# Designing a minibinder against the dehydrogenase YdfG

The target was the NADP-dependent 3-hydroxy acid dehydrogenase YdfG from Actinomycetota.

Target sequence: MATWFITGCSTGIGRATAEKAAEAGHHVVATARRPETLDDLVARFADTVLALPLEVRDDAAIAAAVEAAIARFGSVDVLVNNAGIGFFSTIEESGAEDAQEVMDANFWGAAKVTTALLPHLRAQRSGHIFTISSIAGVRGSAGLGYYCASKFAVSGFMEALAAEVGHLGIRVTLLEPGPIRTLWIPSGAKNEETLPDYEDVMRPFWERIHALPGNQPGSPAAAAEAMLRLADEPEPPMHLICGQHAVTQTRAKLARLGAEVDRWEDLSLSIDRED

Starting binder: GPQAELEGQQQELLDAVNAVIKEIEDSIYASARKGEWSEFYKLNQMGFLLEIALSFQFQIKKAIKEGATQEEWDALAEKIRAQLNDVVESFNAL

Here is the predicted structure of the unmutated complex.
């Protein structure tokens, strides 16, 4: 039995994870911006599920939620950074405030919740930090530029953290899913100005974004089950690539970068120069 | 009989979708292994097309698992065949 602290539990992977952890007999701190969305989960598991309000962009809310979690259950053993937002636009057509908001929620939100729990995990000499990144945190894709930036940032942050805390018995795992059946498809950023030169590259993107809802192959329940399994795994991965699309895109990214290194090696090595 | 005929139709379309998925994936890997700037647009577009094709695979597998009727299957299959043709046309234009 462990205590799971999970952000973004109203829907999707966060909700599925809160449900699966509670069904497995774990204590669950299930957080959401609107905690009343969790009332049915609390009713099913009144003794083991604590619902808390949490907006991950709010420092005071983070501190209060961490304090309440530890007060209620005595420990936190598993952190799941799942809260986040989507953002669809070309980089040039993106509004600055909307672009900043995706960074604040997806990167800074995860970083701040993690940092708030690190003193507790370090003193405990145990823990497992799961972070829901994305295939968009492994390679860039047209129409997802600032979203990719936020997910790359969190992936780099978590890799650095893994190197810092592994000797303390704290494990760090990134999930990088492709399309998952969630309500993730956002209202979208409204472009303040549209640019015709981007229409051709973006036409297939928009057509597919409108076609995919409800038909994505990835299962929130399957992602949740994977995290429960990995929490018991003696040697969990740092990166769990989730779904066939994500596996293909990851393999392609590795192949392309490897080919570029090989093709340009002489120029690359010439930078080490005795000036 | 009718059930075996339905199952045959379902497997036939699933095989066609899987063949398209494999072809797109093979082309993604071939393009990626070149390591050339000129391949980035093509890789990006093939990624979108792969995502769509995998959604067809999911829909077919779901229909099989849930025991779709012939009428339900006919409607789904007509939609998927049209969309798969669009994917193949877009892929071949790359």
């Amino acid at each position: 039995m462990a205590t799971w602290f999970i952000t973004g539990c109203s829907t999707g992977i966060g909700r599925a994870t809160a449900e699966k952890a509670a069904e497995a007999g774990h204590h669950v701190v299930a957080t959401a911006r609107r905690p009343e969305t969790l009332d049915d989960l609390v009713a099913r598991f009144a003794d083991t599920v604590l619902a808390l309000p949490l907006e991950v962009r709010d420092d005071a809310a983070i501190a209060a939620a961490v304090e309440a979690a530890i007060a209620r259950f005595g420990s936190v053993d598993v952190l799941v950074n799942n809260a986040g937002i989507g953002f669809f636009s070309t980089i040039e057509e993106s509004g600055a405030e909307d672009a900043q908001e995706v960074m604040d929620a997806n990167f800074w939100g995860a970083a701040k919740v993690t940092t708030a729990l690190l003193p507790h995990l370090r003193a405990q000499r145990s823990g497992h930090i799961f972070t829901i990144s994305s295939i968009a945190g492994v390679r860039g894709s047209a129409g997802l530029g600032y979203y990719c930036a936020s997910k790359f940032a969190v992936s780099g942050f978590m890799e650095a953290l893994a190197a810092e805390v592994g000797h303390l018995g704290i494990r760090v795992t990134l999930l990088e899913p492709g399309p998952i059946r969630t309500l993730w498809i956002p209202s979208g950023a409204k472009n303040e100005e549209t640019l015709p030169d981007y229409e051709d590259v973006m036409r297939p993107f928009w057509e597919r974004i409108h076609a995919l809802p409800g038909n994505q192959p990835g299962s929130p329940a399957a992602a949740a089950e994977a995290m429960l399994r990995l929490a018991d795994e003696p040697e969990p991965p740092m990166h769990l690539i989730c779904g066939q699309h994500a596996v293909t895109q990851t393999r392609a990214k590795l192949a392309r970068l490897g080919a570029e290194v090989d093709r340009w090696e002489d120029l690359s090595l010439s930078i080490d120069r005795e000036d | 009989g009718p059930q075996a005929e339905l199952e045959g139709q379902q497997q036939e379309l699933l095989d066609a979708v899987n063949a398209v998925i494999k072809e797109i994936e093979d082309s993604i890997y071939a393009s990626a292994r070149k390591g050339e700037w000129s391949e980035f647009y093509k890789l990006n577009q093939m990624g979108f097309l792969l995502e769509i094709a995998l959604s067809f695979q999911f829909q077919i597998k779901k229909a099989i698992k849930e025991g779709a009727t012939q009428e339900e299957w006919d409607a789904l299959a007509e939609k998927i065949r049209a969309q798969l043709n669009d994917v193949v046309e877009s892929f071949n234009a790359l």

All structures and binding effects here were computed, not measured, and may be mistaken.

## 1. Y41→F and F48→Q

In the binder's helix 2, Y41 lay against target V201, and F48 against target A142, P204 and F205. Together, Y41→F and F48→Q were predicted to make little difference to binding, so the starting design was kept.

F41 had no lasting contact, Q48 turned to target R208, and binder N44 gained a hydrogen bond to target S141. The new contacts may have offset the lost nonpolar packing.

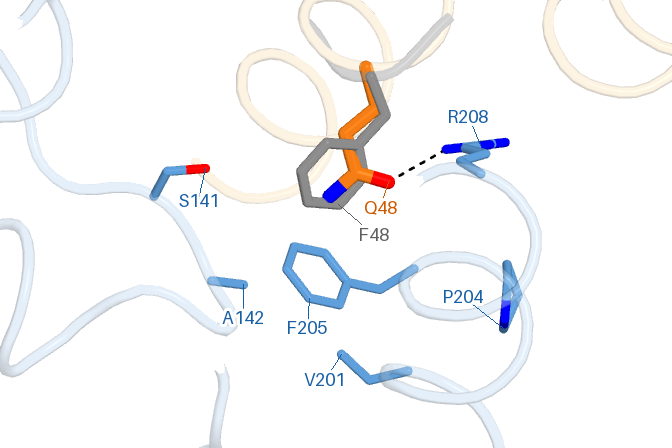
F48→Q near target A142, P204, F205 and R208, with the old side chain gray, the new one orange and target residues blue. In every panel, a dashed line is a polar contact in that particular model; only those that persist from model to model count as bonds in the text.

## 2. A32→Y and Q59→S

Binder A32, in helix 1, touched target A252, while Q59, in helix 2, touched target N215. With both substituted, binding was expected to fall sharply, and the pair was dropped.

No reliable bound arrangement emerged. Tyrosine may have been too large for the space alanine occupied, though Q59→S could also have contributed.

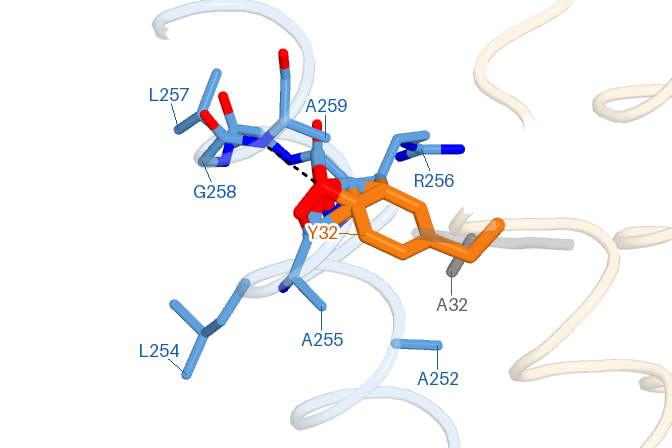
A32→Y beside target A252, A255 and R256.

## 3. W37→Y, F40→L and F58→Y

Along binder helix 2, W37 had no persistent partner, F40 met target R256, and F58 rested on target R181, N215 and P217. The triple substitution was predicted to bind better and became the best design so far.

Y37 grazed R256, and L40 still packed against it. Y58 kept the old ring's contacts and added a hydrogen bond to R181. A hydroxyl plausibly suited this polar patch, but no substitution was tested alone.

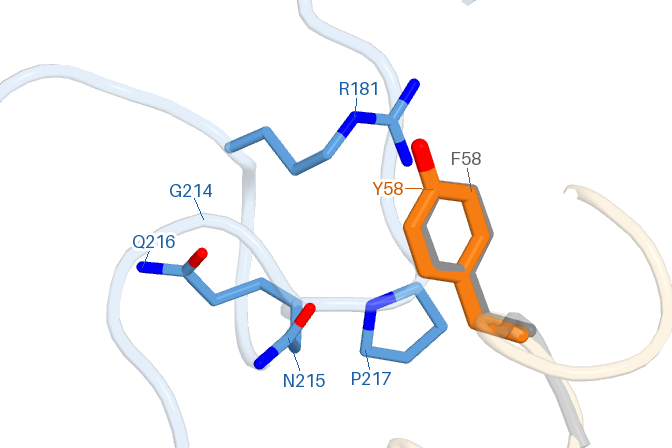
F58→Y among target R181, N215 and P217.

## 4. A32→Y and S55→F

Binder A32 sat against target A252, and S55, in helix 2, against target N215. In predicted binding, this pair was a large setback from the best design so far and was discarded.

The binder could not be placed with confidence. Seeing this twice with A32→Y suggested crowding there, although a ring at position 55 might also have fitted poorly.

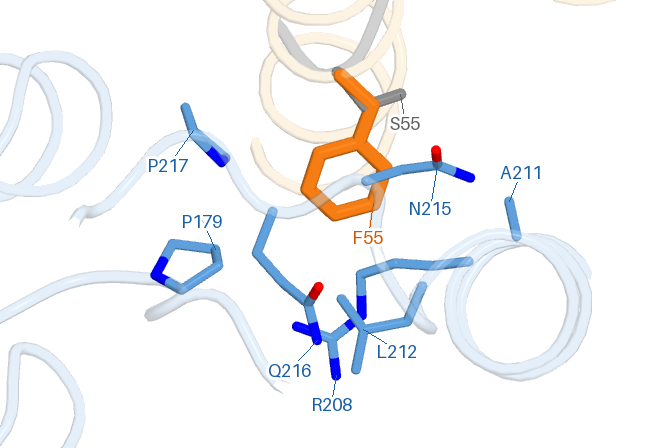
S55→F near target L212, N215 and P217.

## 5. E36→Q and Y41→R

The backbone of binder loop residue E36 hydrogen-bonded to target R256, and Y41 covered target V201. In the modelled complex, the variant bound less favorably than the best design so far and was set aside.

Q36 only brushed target R263, as R41 did target D200 and V201. Binder N44 gained a hydrogen bond to target S141, and F48 reached target R208. Those gains may have been outweighed by lost aromatic packing or by removing a negative charge near target arginines.

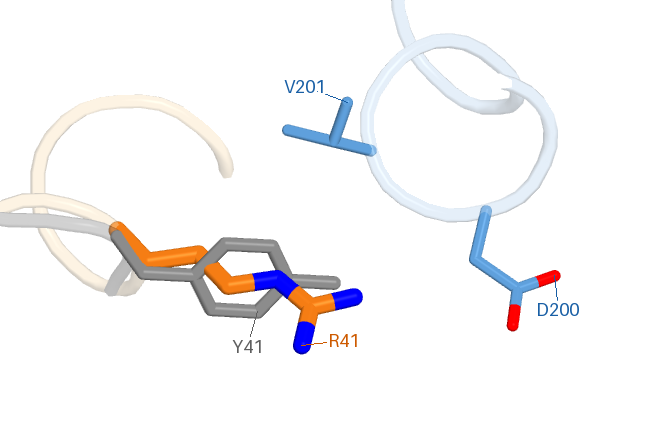
Y41→R beside target D200 and V201.

## 6. L43→D and L50→T

In binder helix 2, L43 skimmed target R256, while L50 nestled against target H245 and T248. These substitutions were expected to leave the binder holding far less tightly, and neither was kept.

There was no trustworthy complex to inspect. Threonine offers less nonpolar surface than leucine, and both new residues favor helices less, so packing or helix stability may have suffered.

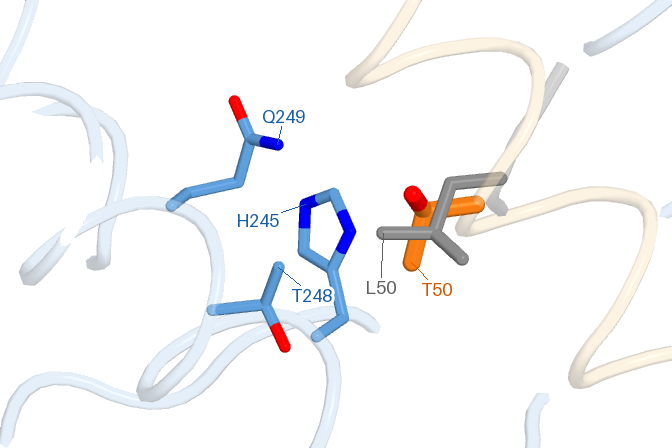
L50→T near target H245, T248 and Q249.

## 7. A32→I and R33→M

In binder helix 1, A32 contacted target A252, and R33 lightly touched target A255 and A259. The substitutions were predicted to impair binding severely and were dropped.

The binder's placement was again uncertain. Another bulky residue at position 32 strengthened the case for crowding, without excluding an effect of R33→M.

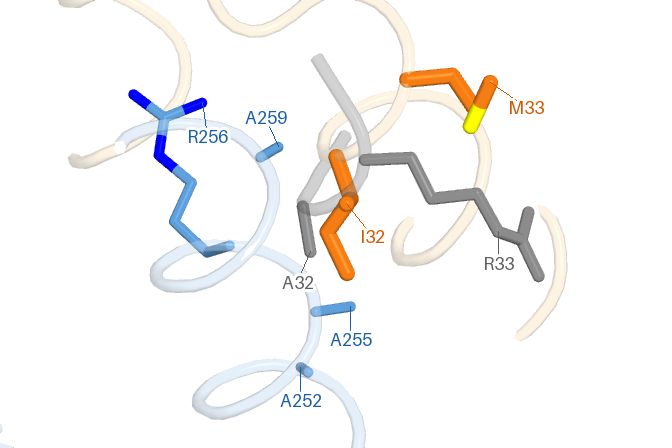
A32→I and R33→M facing target A252, A255, R256 and A259.

## 8. A32→G and L54→Y

Binder A32 adjoined target A252, and L54, in helix 2, lay on target Q244 and H245. Binding of this variant was expected to drop far below that of the best design so far, which stayed unchanged.

G32 made only glancing contacts around A252, while Y54 kept leucine's partners. Binder I52 reached target E207, but G47 lost its backbone hydrogen bond to target H245. Glycine may have removed useful packing and loosened the helix, or the larger Y54 may have disturbed the fit around H245.

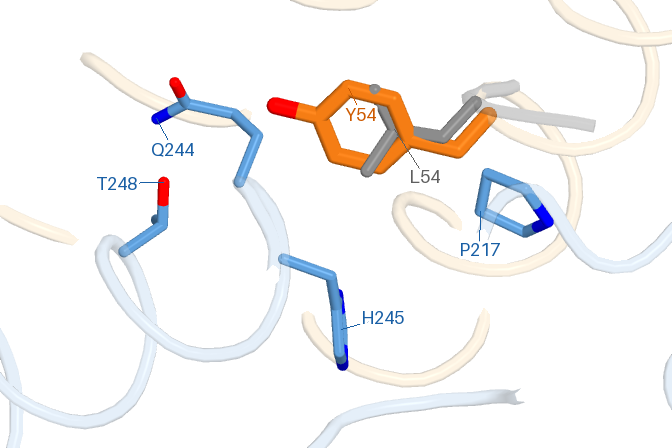
L54→Y beside target Q244 and H245.

## 9. E25→Y and S55→V

Binder E25, in helix 1, hydrogen-bonded to target Q244 and T248, and S55 touched target N215. Computed binding came out worse than for the best design so far, so the pair was discarded.

Y25 leaned on T248 without either hydrogen bond, and V55 met target L212 and N215. Binder G47, E51 and L54 lost interactions with target H245, P179 and Q244, respectively. Glutamate's hydrogen bonds may have helped align the interface, although valine could also have shifted it.

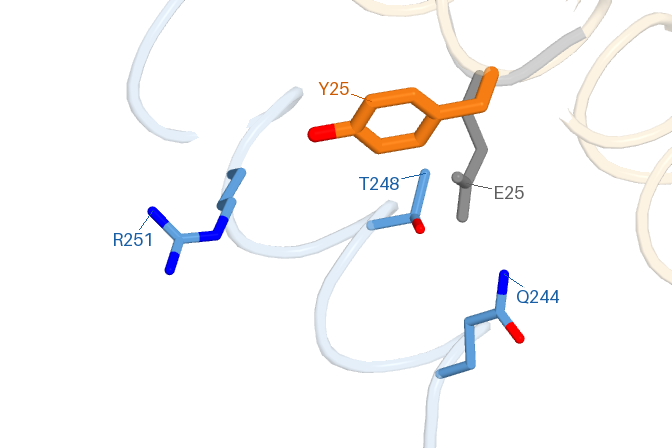
E25→Y near target Q244, T248 and R251.

## 10. A32→L, Y37→D and Y58→L

Binder A32 met target A252, Y37 grazed target R256, and Y58 hydrogen-bonded to target R181 while covering N215 and P217. For predicted binding, the three substitutions were a major loss and were not retained.

No dependable bound structure resulted. Excess bulk at position 32 was again plausible, perhaps compounded by removing the ring and hydroxyl of Y58.

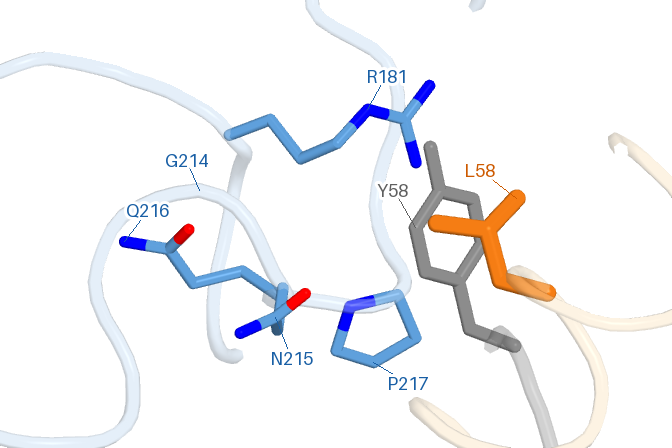
Y58→L among target R181, N215 and P217.

## 11. Y29→E and G35→N

Binder Y29, in helix 1, rested against target T248 and R251, while loop residue G35 skimmed target R256, A259, E260 and R263. In the modelled complex, this variant bound less favorably and was dropped.

E29 had no stable partner. N35 packed against A259 and E260, and its backbone hydrogen-bonded to R263. The added loop contacts apparently did not repay the loss of tyrosine's broad surface.

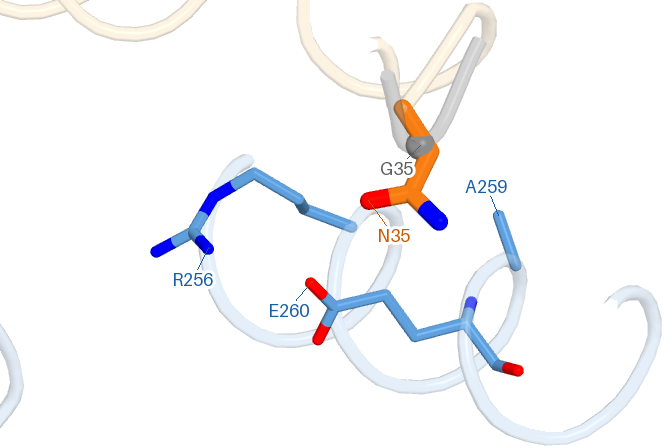
G35→N near target R256, A259 and E260.

## 12. A16→E and E51→I

Binder A16, in helix 1, had no lasting target contact. E51, in helix 2, lay among target P179, L212 and H245 and formed a salt bridge with target R208. The substitutions were expected to tighten binding, and both were carried forward.

E16 also lacked a partner, while I51 kept P179, L212 and H245 without the salt bridge. Binder N44, I52 and L54 gained interactions with target S141, L212 and P217, respectively, while G47 lost its bond to H245 and Y58 left P217. The surroundings of position 51 seemed to reward a nonpolar side chain more than a charge pair.

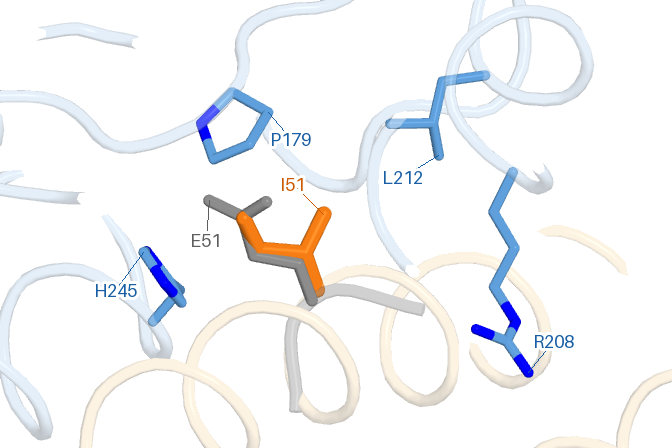
E51→I among target P179, R208, L212 and H245.

## 13. L43→E and I51→M

Binder L43 just reached target R256, and I51 contacted target P179, L212 and H245. This pair was predicted to improve binding and gave a new best design so far.

E43 formed a salt bridge with R256, and M51 packed against target P179, F205 and L212. Binder A32 also reached R256, G47 regained its bond to H245, and Y58 replaced L54 against target P217. Charge pairing and methionine's flexible reach could each have helped. Unlike the aspartate tried alongside L50→T, glutamate is longer and sits comfortably in a helix.

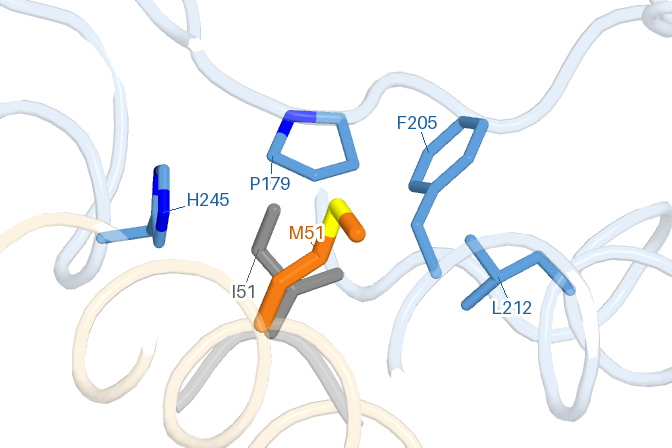
I51→M among target P179, F205, L212 and H245.

## 14. K22→E and M51→Q

Binder K22, in helix 1, had no persistent partner, while M51 touched target P179, F205 and L212. With these substitutions, binding was expected to decrease, so neither was kept.

E22 did not engage the target. Q51 touched target P179 and H245 but lost F205 and L212, and binder A32 lost target R256. A polar amide likely suited this hydrophobic patch poorly, though the charge reversal at position 22 was not tested separately.

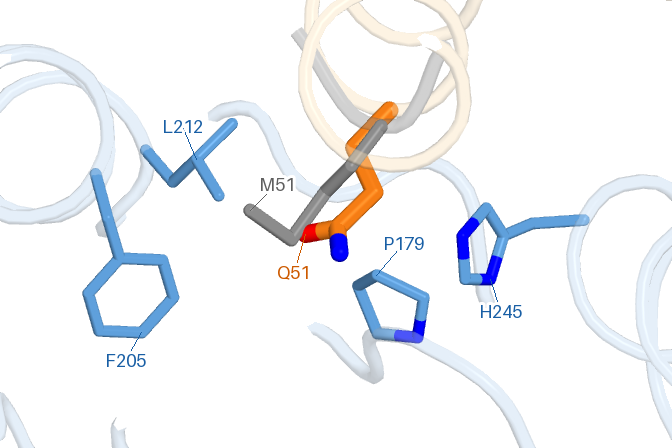
M51→Q among target P179, F205, L212 and H245.

## The final design and what the target favored

The best design came from step 13 and was predicted to bind far better than the start. It carried A16→E, W37→Y, F40→L, L43→E, E51→M and F58→Y.

Final binder: GPQAELEGQQQELLDEVNAVIKEIEDSIYASARKGEYSELYKENQMGFLLMIALSFQYQIKKAIKEGATQEEWDALAEKIRAQLNDVVESFNAL

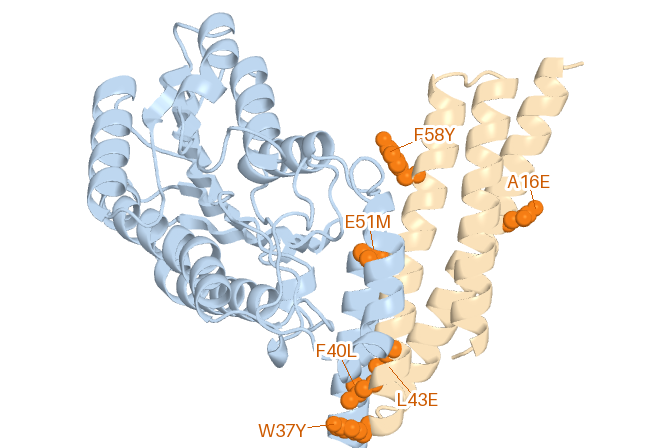
The final complex, with the target pale blue, the binder pale orange and side chains that differ from the start as orange spheres.

The predictions favored a nonpolar center on binder helix 2: methionine at 51 against target P179, F205 and L212, with leucines at 50 and 54 beside target H245, which also bonded to the backbone of binder G47. Binder F48 added packing but could be replaced alongside Y41→F. Around this center, they favored partners for target arginines, namely glutamate at 43 for R256, glutamate at 36 for R263 and tyrosine at 58 for R181. On helix 1, they favored hydrogen-bonding E25 and aromatic Y29 at target T248, and small A32 against target A252.

Because substitutions came in groups, these preferences remained inferences. The clearest warning concerned binder A32, since every variant that enlarged or shrank it fared far worse. The predictions also argued against polar side chains at binder positions 50 and 51, and against giving up the contacts of E25 and Y29.